The target is a putative zinc ribbon domain-containing protein from Eubacteriales.

Target sequence: MNESNLIGHCTDLNSPYKFVQNYWVEDLLTEYERVKKLNIGEVTEIREAYPTYNYFHLTDPDNNVIEITGGYHICQSCGMAMHESDYGKNADESINTDYCKYCYPNGSFGKNETMEEMIESCVPFYVNEEFETAEEAREYLRRLYPTLKRWKK

Starting nanobody, numbered sequentially along the chain: QVQLQESGGGLEQPGGSLRLSCATSGVTNSVAVYGWYRQAPGKQRELVATFAMFSSEKYADFVEGRFTISRDNAKNTVYLQMNGLRPEDTAVYYCHAESTDFRTGKSEDYWGQGTQVTVSS

Predicted complex (target, then binder):
């Protein structure tokens, strides 16, 4: 295990967070998908080490570990993990990194719904490999949505 | 998986109307965007109209208010009402759906086989 080259956040000598090098990318989610497709080693899930620092790790066949970090945004209305192409737009057509293109297409929310209405609309988009039932997804959204900027009090 | 099947194309006179239908089936409750695209011979496929969840419809500039996209959830069908048809609207029209997993941000695009619209000159 090459523990001495970790940059940024890891103090556990036996942790998978101990790495040879790291680098930063503008769109972490897109890089994550690209790296997984390369099939060049073991790739962890995207994790948050602390607010504003998101990353994943790649362990290559020679046991070198790379930490990839970068811009990572979830929509502050519906919770969707966003690539750069998913960002919403302000009224002046500038990019809004807080909200997705579905929720905030041109400087305002497309519909005036309550948080509970949004949860129900979004449940189907969360029933997938990770959440097997609508109720599991709904329970997740009931915990997530109150923390989002649109719904936070 | 989402399956899309277009119908309603045909031959029409300038100024006439057609209503295109796109029957949708499969896992459609995770589709974030429906759209209509068109492709004339020798040209690139181009956007005509989209209908996204949580927002209003969007149209390409060339539509000039003549076309309307809509969805009937009970019938699982997406429509394109085409009025004021012009010869330059002649193309194969494709239904499009974008399915999205909100947890991972992963998206998939689905296309129908297309329906021919021909407007006589």
């Amino acid at each position: 295990m090459n523990e001495s080259n970790l940059i940024g956040h890891c103090t556990d000598l036996n942790s998978p967070y101990k790495f040879v090098q790291n680098y930063w990318v503008e769109d972490l989610l897109t890089e994550y998908e690209r790296v997984k497709k390369l099939n060049i080693g073991e790739v962890t899930e995207i994790r948050e080490a602390y607010p504003t620092y998101n990353y994943f790790h790649l362990t290559d066949p020679d046991n070198n570990v790379i930490e990839i970090t970068g811009g990572y945004h979830i929509c502050q209305s519906c919770g969707m993990a966003m690539h750069e192409s998913d960002y919403g737009k302000n009224a002046d057509e500038s990019i809004n990194t807080d909200y997705c293109k579905y929720c905030y297409p041109n400087g305002s929310f497309g519909k005036n719904e309550t948080m509970e209405e949004m949860i129900e609309s979004c449940v189907p988009f969360y029933v997938n490999e990770e959440f097997e039932t609508a109720e599991e997804a709904r329970e997740y959204l009931r915990r997530l949505y109150p923390t989002l900027k649109r719904w936070k009090k | 998986q989402v399956q899309l099947q277009e119908s309603g194309g045909g031959l029409e006179q300038p100024g006439g109307s057609l209503r295109l239908s796109c029957a949708t089936s499969g896992v459609t409750n995770s589709v974030a965007v429906y759209g209509w695209y068109r492709q004339a011979p020798g040209k690139q496929r181009e956007l005509v109209a989209t209908f996204a969840m949580f927002s209003s419809e969007k149209y390409a500039d060339f539509v000039e208010g003549r076309f309307t996209i809509s969805r009937d959830n009970a019938k699982n069908t997406v429509y394109l009402q085409m009025n004021g048809l012009r010869p330059e609207d002649t193309a194969v029209y494709y239904c499009h759906a974008e399915s999205t997993d909100f947890r991972t941000g992963k998206s998939e695009d689905y296309w129908g086989q297309g329906t021919q619209v021909t407007v006589s000159s």

Every structure and outcome here is a computed prediction, not a laboratory measurement.

How would you describe the impact of the binder mutation S30Y on binding?

Result: Negative, by prediction. In CDR1, tyrosine keeps serine's contact with target F125 and adds a hydrogen bond to the target's V127 backbone. These contacts do not explain the decline. The starting design remains the incumbent, the best so far.

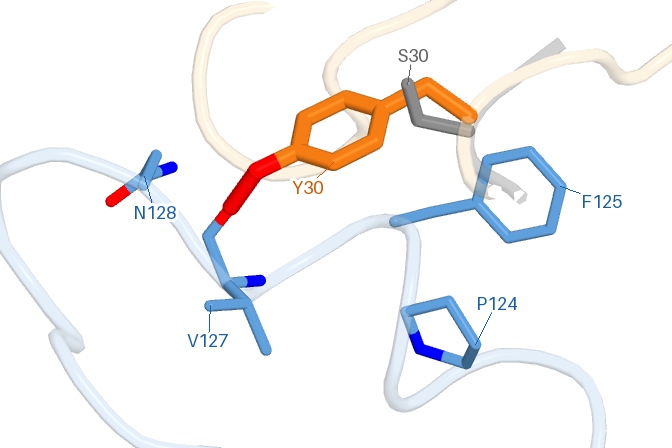
S30Y near target P124, F125, V127 and N128, with the old side chain gray, the new one orange and target residues blue. Dashes in these pictures mark polar contacts in a single prediction; a bond that most other predictions lack is treated as absent in the text.

Does A52Y weaken or strengthen the binder's grip?

Result: It strengthens the modelled grip. This CDR2 alanine has no steady partner, whereas tyrosine lies against target Y102 and P105, probably covering surface that a methyl group cannot reach. Contact with target F125 also shifts from binder M53 to A32 and F54. A52Y joins the incumbent.

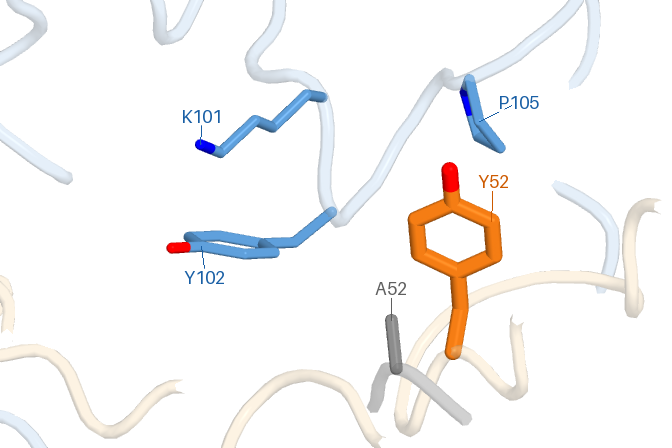
A52Y beside target K101, Y102 and P105.

Would the S56A mutant outcompete the incumbent for the target?

Result: No, it is predicted to lose. The CDR2 serine only grazes target P105 and G110, and alanine only grazes F109 and G110. This peripheral spot may prefer a polar group, though such faint contacts settle little.

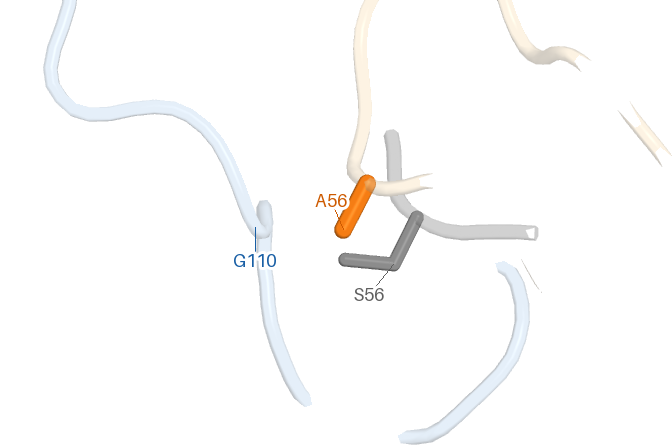
S56A next to target G110.

If we make G105Y, do we lose affinity?

Result: Yes, predicted affinity falls sharply. The CDR3 glycine's backbone hydrogen bond to target H83 gives way to tyrosine packing against L29, E33 and H83. Binder T100 gains contact with target F125 but loses its hydrogen bond to Y102, while binder S30 and Y52 lose target F125 and Y102, respectively. The added bulk seems to unsettle the wider interface.

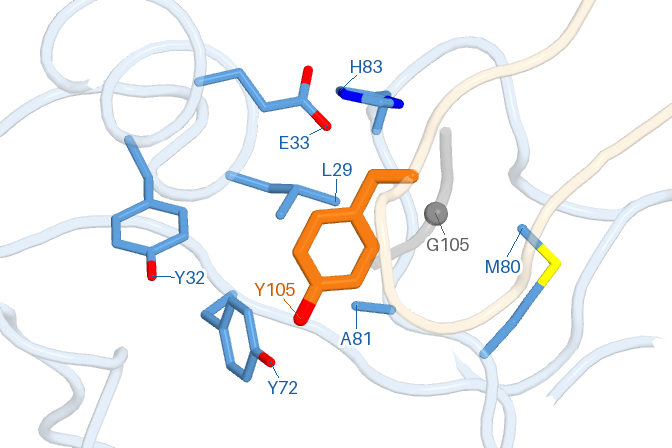
G105Y among target residues including L29, E33 and H83.

What impact does F102W have on binding?

Result: A strongly negative one is expected. This CDR3 phenylalanine nestles among target C78, M80, Y102, F125 and Y126, with backbone hydrogen bonds to A81 and F125. The tryptophan mutant cannot be placed reliably, suggesting that the pocket is too small for the larger ring system.

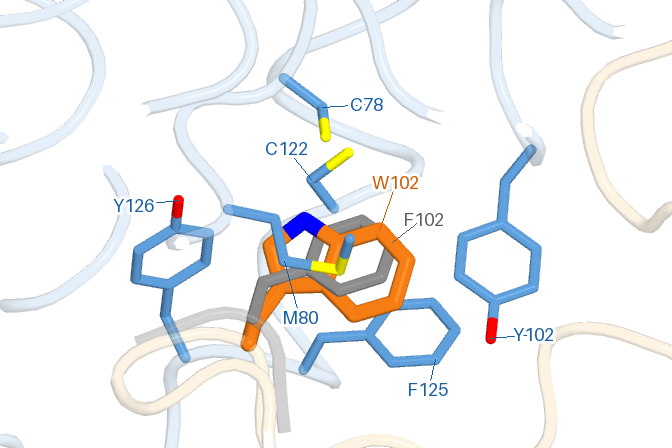
F102W with target C78, M80, Y102, C122, F125 and Y126.

Is the grip weaker or stronger with S30A?

Result: Much weaker, as modelled. Alanine touches target F125 just as serine does, while binder M53 replaces F54 against that ring. With both larger and smaller replacements faring worse, serine's small polar side chain may help shape CDR1, but the contacts leave the cause open.

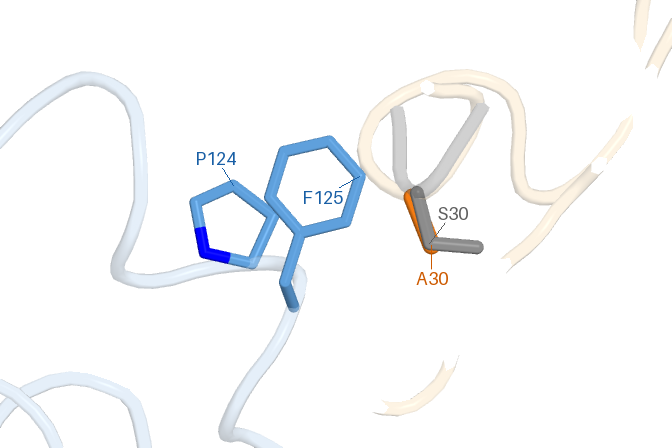
S30A beside target P124 and F125.

Would the T104L mutant beat the incumbent to the target?

Result: No, it is expected to lose. This CDR3 threonine skims target L29, E33, A81 and H83, and leucine merely brushes H83 and N128. The extra hydrophobic surface apparently finds nowhere to bury itself.

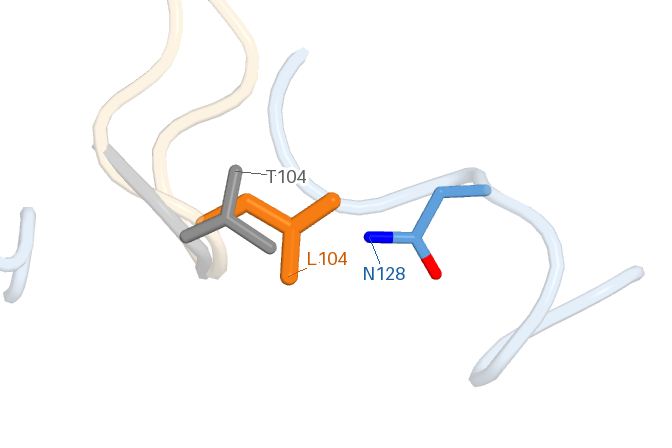
T104L near target N128.

Does making K58Y cost us affinity?

Result: Yes, computed affinity drops steeply. In CDR2, tyrosine turns lysine's glancing contact with target P105 into real packing. A ring against proline is often favorable, so this contact does not account for the loss.

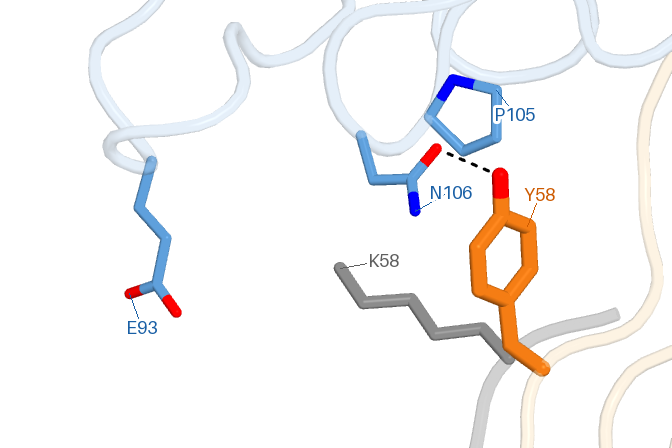
K58Y with target E93, P105 and N106.

How would you describe the effect of E98Q on binding?

Result: Strongly negative, by prediction. The CDR3 glutamate forms a salt bridge with target K101, and both touches and hydrogen-bonds to target Y102. Neutral glutamine keeps only the hydrogen bond, so the lost charge, the lost packing or both may be responsible.

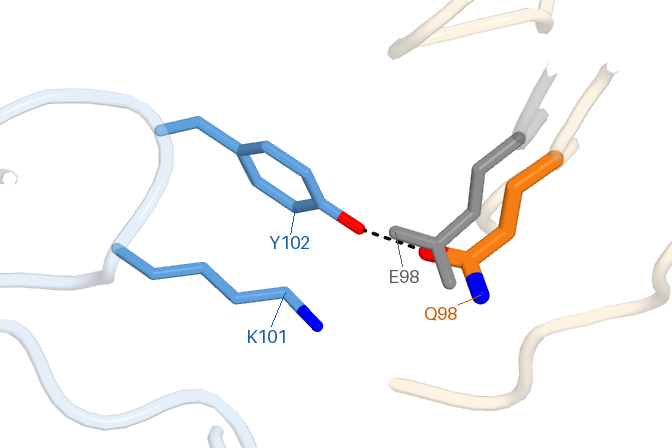
E98Q beside target K101 and Y102.

Does Y52M loosen or tighten the binder's hold?

Result: It loosens the predicted hold. Methionine retains tyrosine's contact with target Y102 but gives up P105, and the contacts of binder M53 and F54 rearrange. A flexible chain seems a poor substitute for the broad phenolic ring.

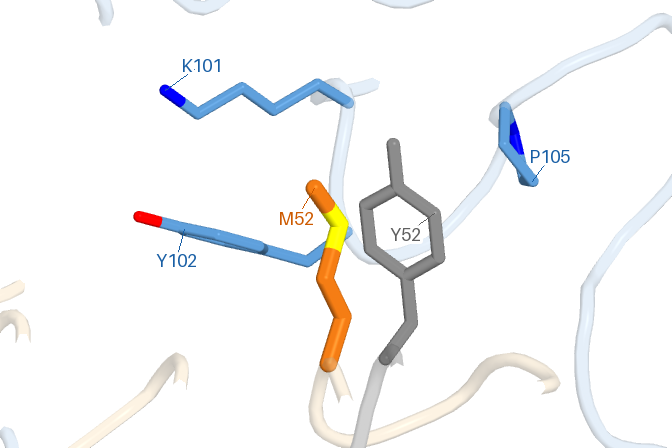
Y52M with target K101, Y102 and P105.

Would the Y52F mutant outcompete the incumbent?

Result: No, the prediction has it losing. Phenylalanine meets target Y102 and P105 just as tyrosine does. The comparison points to a role for the hydroxyl, although no hydrogen bond to the target explains it. The incumbent keeps Y52.

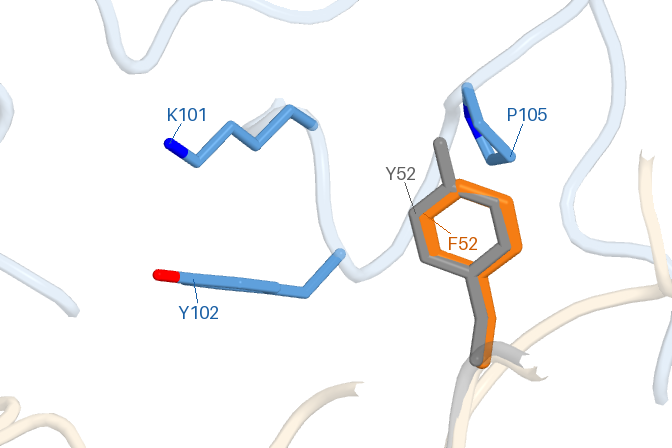
Y52F near target K101, Y102 and P105.

If we make A32L, does affinity suffer?

Result: Yes, modelled affinity falls a long way. Like alanine, leucine at this CDR1 site touches target Y102 and F125. However, binder S30 loses target F125, binder S55 loses target P105, and the salt bridge from binder E98 to target K101 breaks. Leucine probably wedges a close fit apart.

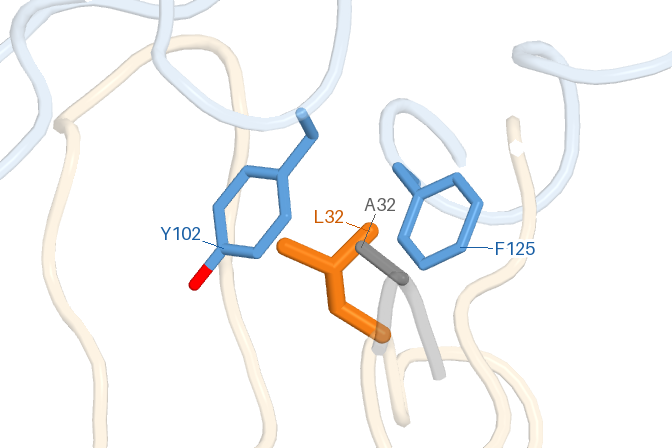
A32L beside target Y102 and F125.

What is the impact of T100V on binding?

Result: Positive, by prediction. Swapping a hydroxyl for a methyl in CDR3 removes the hydrogen bond to target Y102 but preserves packing there. Binder F54 and F102 lose contact with that tyrosine, and binder E98 loses its salt bridge, so the contacts alone do not explain the gain. A nonpolar group may simply suit the ring better. T100V is carried forward with A52Y.

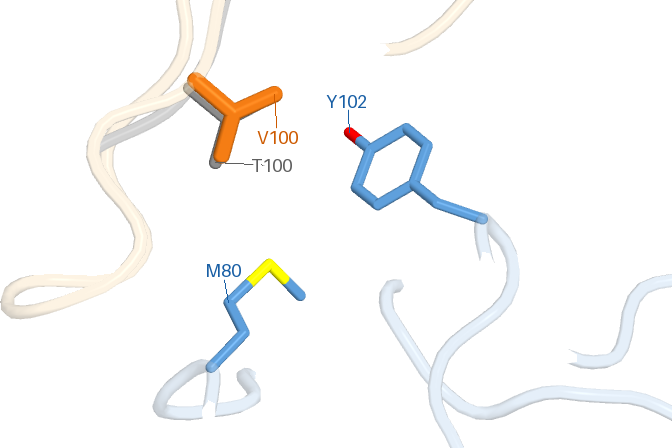
T100V with target M80 and Y102.

Does F54Y weaken or strengthen the grip on the target?

Result: It greatly weakens the computed grip. The CDR2 phenylalanine sits among target C103, M118, C122 and F125. Tyrosine trades C103 for S121 and hydrogen-bonds to that serine's backbone. The bond probably cannot repay the cost of fitting a hydroxyl into a hydrophobic pocket.

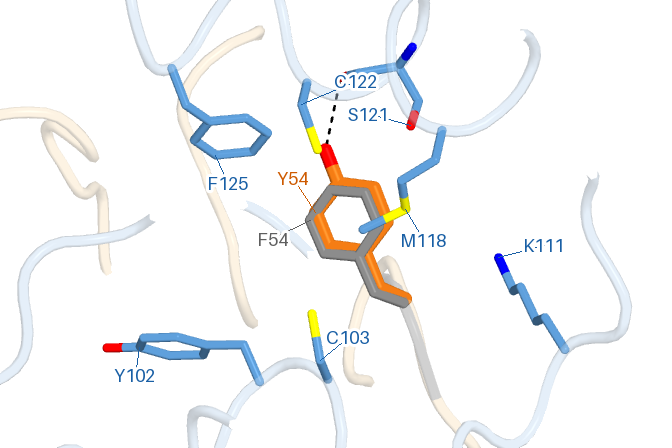
F54Y among target residues including C103, M118, S121, C122 and F125.

Would the S56N mutant win out over the incumbent?

Result: Plausibly not; they are predicted to be evenly matched. Asparagine rests against target G110, where serine only brushes F109 and G110. Alongside S56A, this fits a preference for a polar side chain. The incumbent keeps serine.

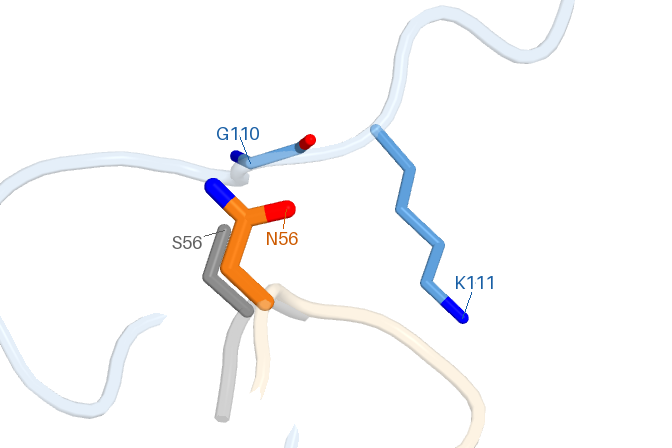
S56N next to target G110 and K111.

Do we lose affinity by making R103P?

Result: No, we gain predicted affinity. In CDR3, proline keeps arginine's contact with target Y126 and drops F131, while binder V100 now reaches target M80. Proline may stiffen the loop in a useful shape beside binder F102. R103P joins the incumbent.

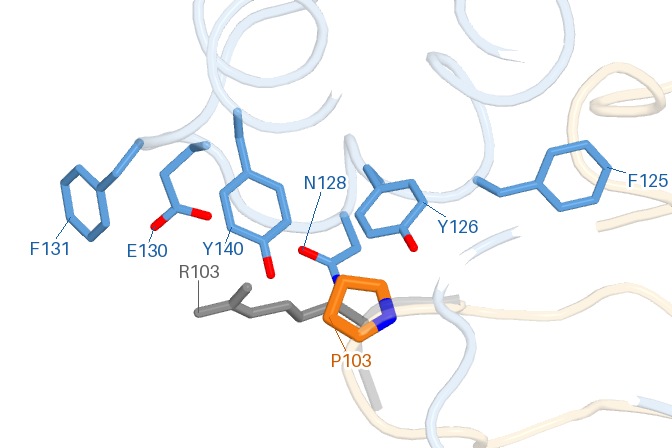
R103P near target residues including Y126, E130 and F131.

How would you describe the impact of F102H?

Result: Negative for predicted binding. Histidine preserves the backbone hydrogen bonds and the contacts with target C78, M80, F125 and Y126, but misses C122. Binder K58 also loses its hydrogen bond to the target's P105 backbone. The smaller, more polar ring probably fills this hydrophobic pocket less well, and phenylalanine stays.

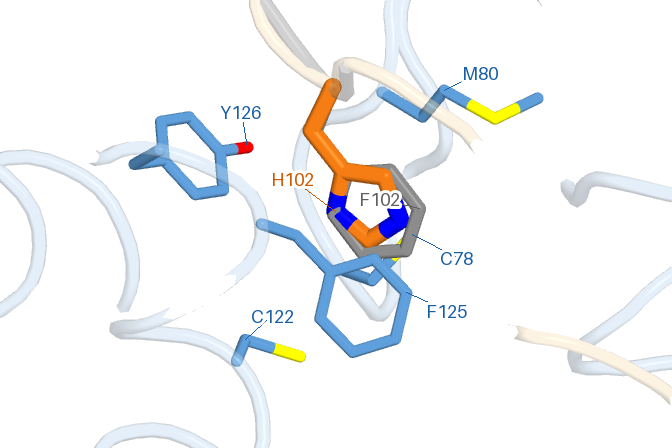
F102H with target C78, M80, C122, F125 and Y126.

The best design overall carries A52Y, T100V and R103P. It is predicted to bind far better than the start, with a confidently modelled interface.

Final sequence: QVQLQESGGGLEQPGGSLRLSCATSGVTNSVAVYGWYRQAPGKQRELVATFYMFSSEKYADFVEGRFTISRDNAKNTVYLQMNGLRPEDTAVYYCHAESVDFPTGKSEDYWGQGTQVTVSS

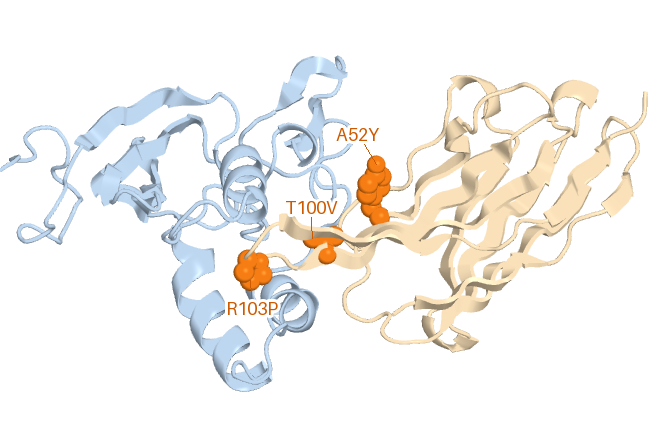
The final complex, with the target pale blue, the binder pale orange and the side chains changed by A52Y, T100V and R103P as orange spheres.

The predictions favor a binder anchored by phenylalanines. Binder F54 fills the pocket formed by target C103, M118, C122 and F125. Binder F102 sits among target C78, M80, C122, F125 and Y126, secured by backbone hydrogen bonds. Around these anchors, the preferred residues are tyrosine at 52 against target Y102 and P105, nonpolar valine at 100 against target M80 and Y102, and proline at 103 against target Y126.

They also favor keeping the binder's small S30, A32 and G105, a polar serine or asparagine at 56, and K58 and T104 at the margins. Glutamate is preferred to glutamine at 98, although its salt bridge is absent from the final model. The changes to avoid are larger or more polar rings at the anchors, bulk at 32 or 105, and hydrophobic replacements at the polar edges. A new contact or hydrogen bond does not by itself improve predicted binding to this target.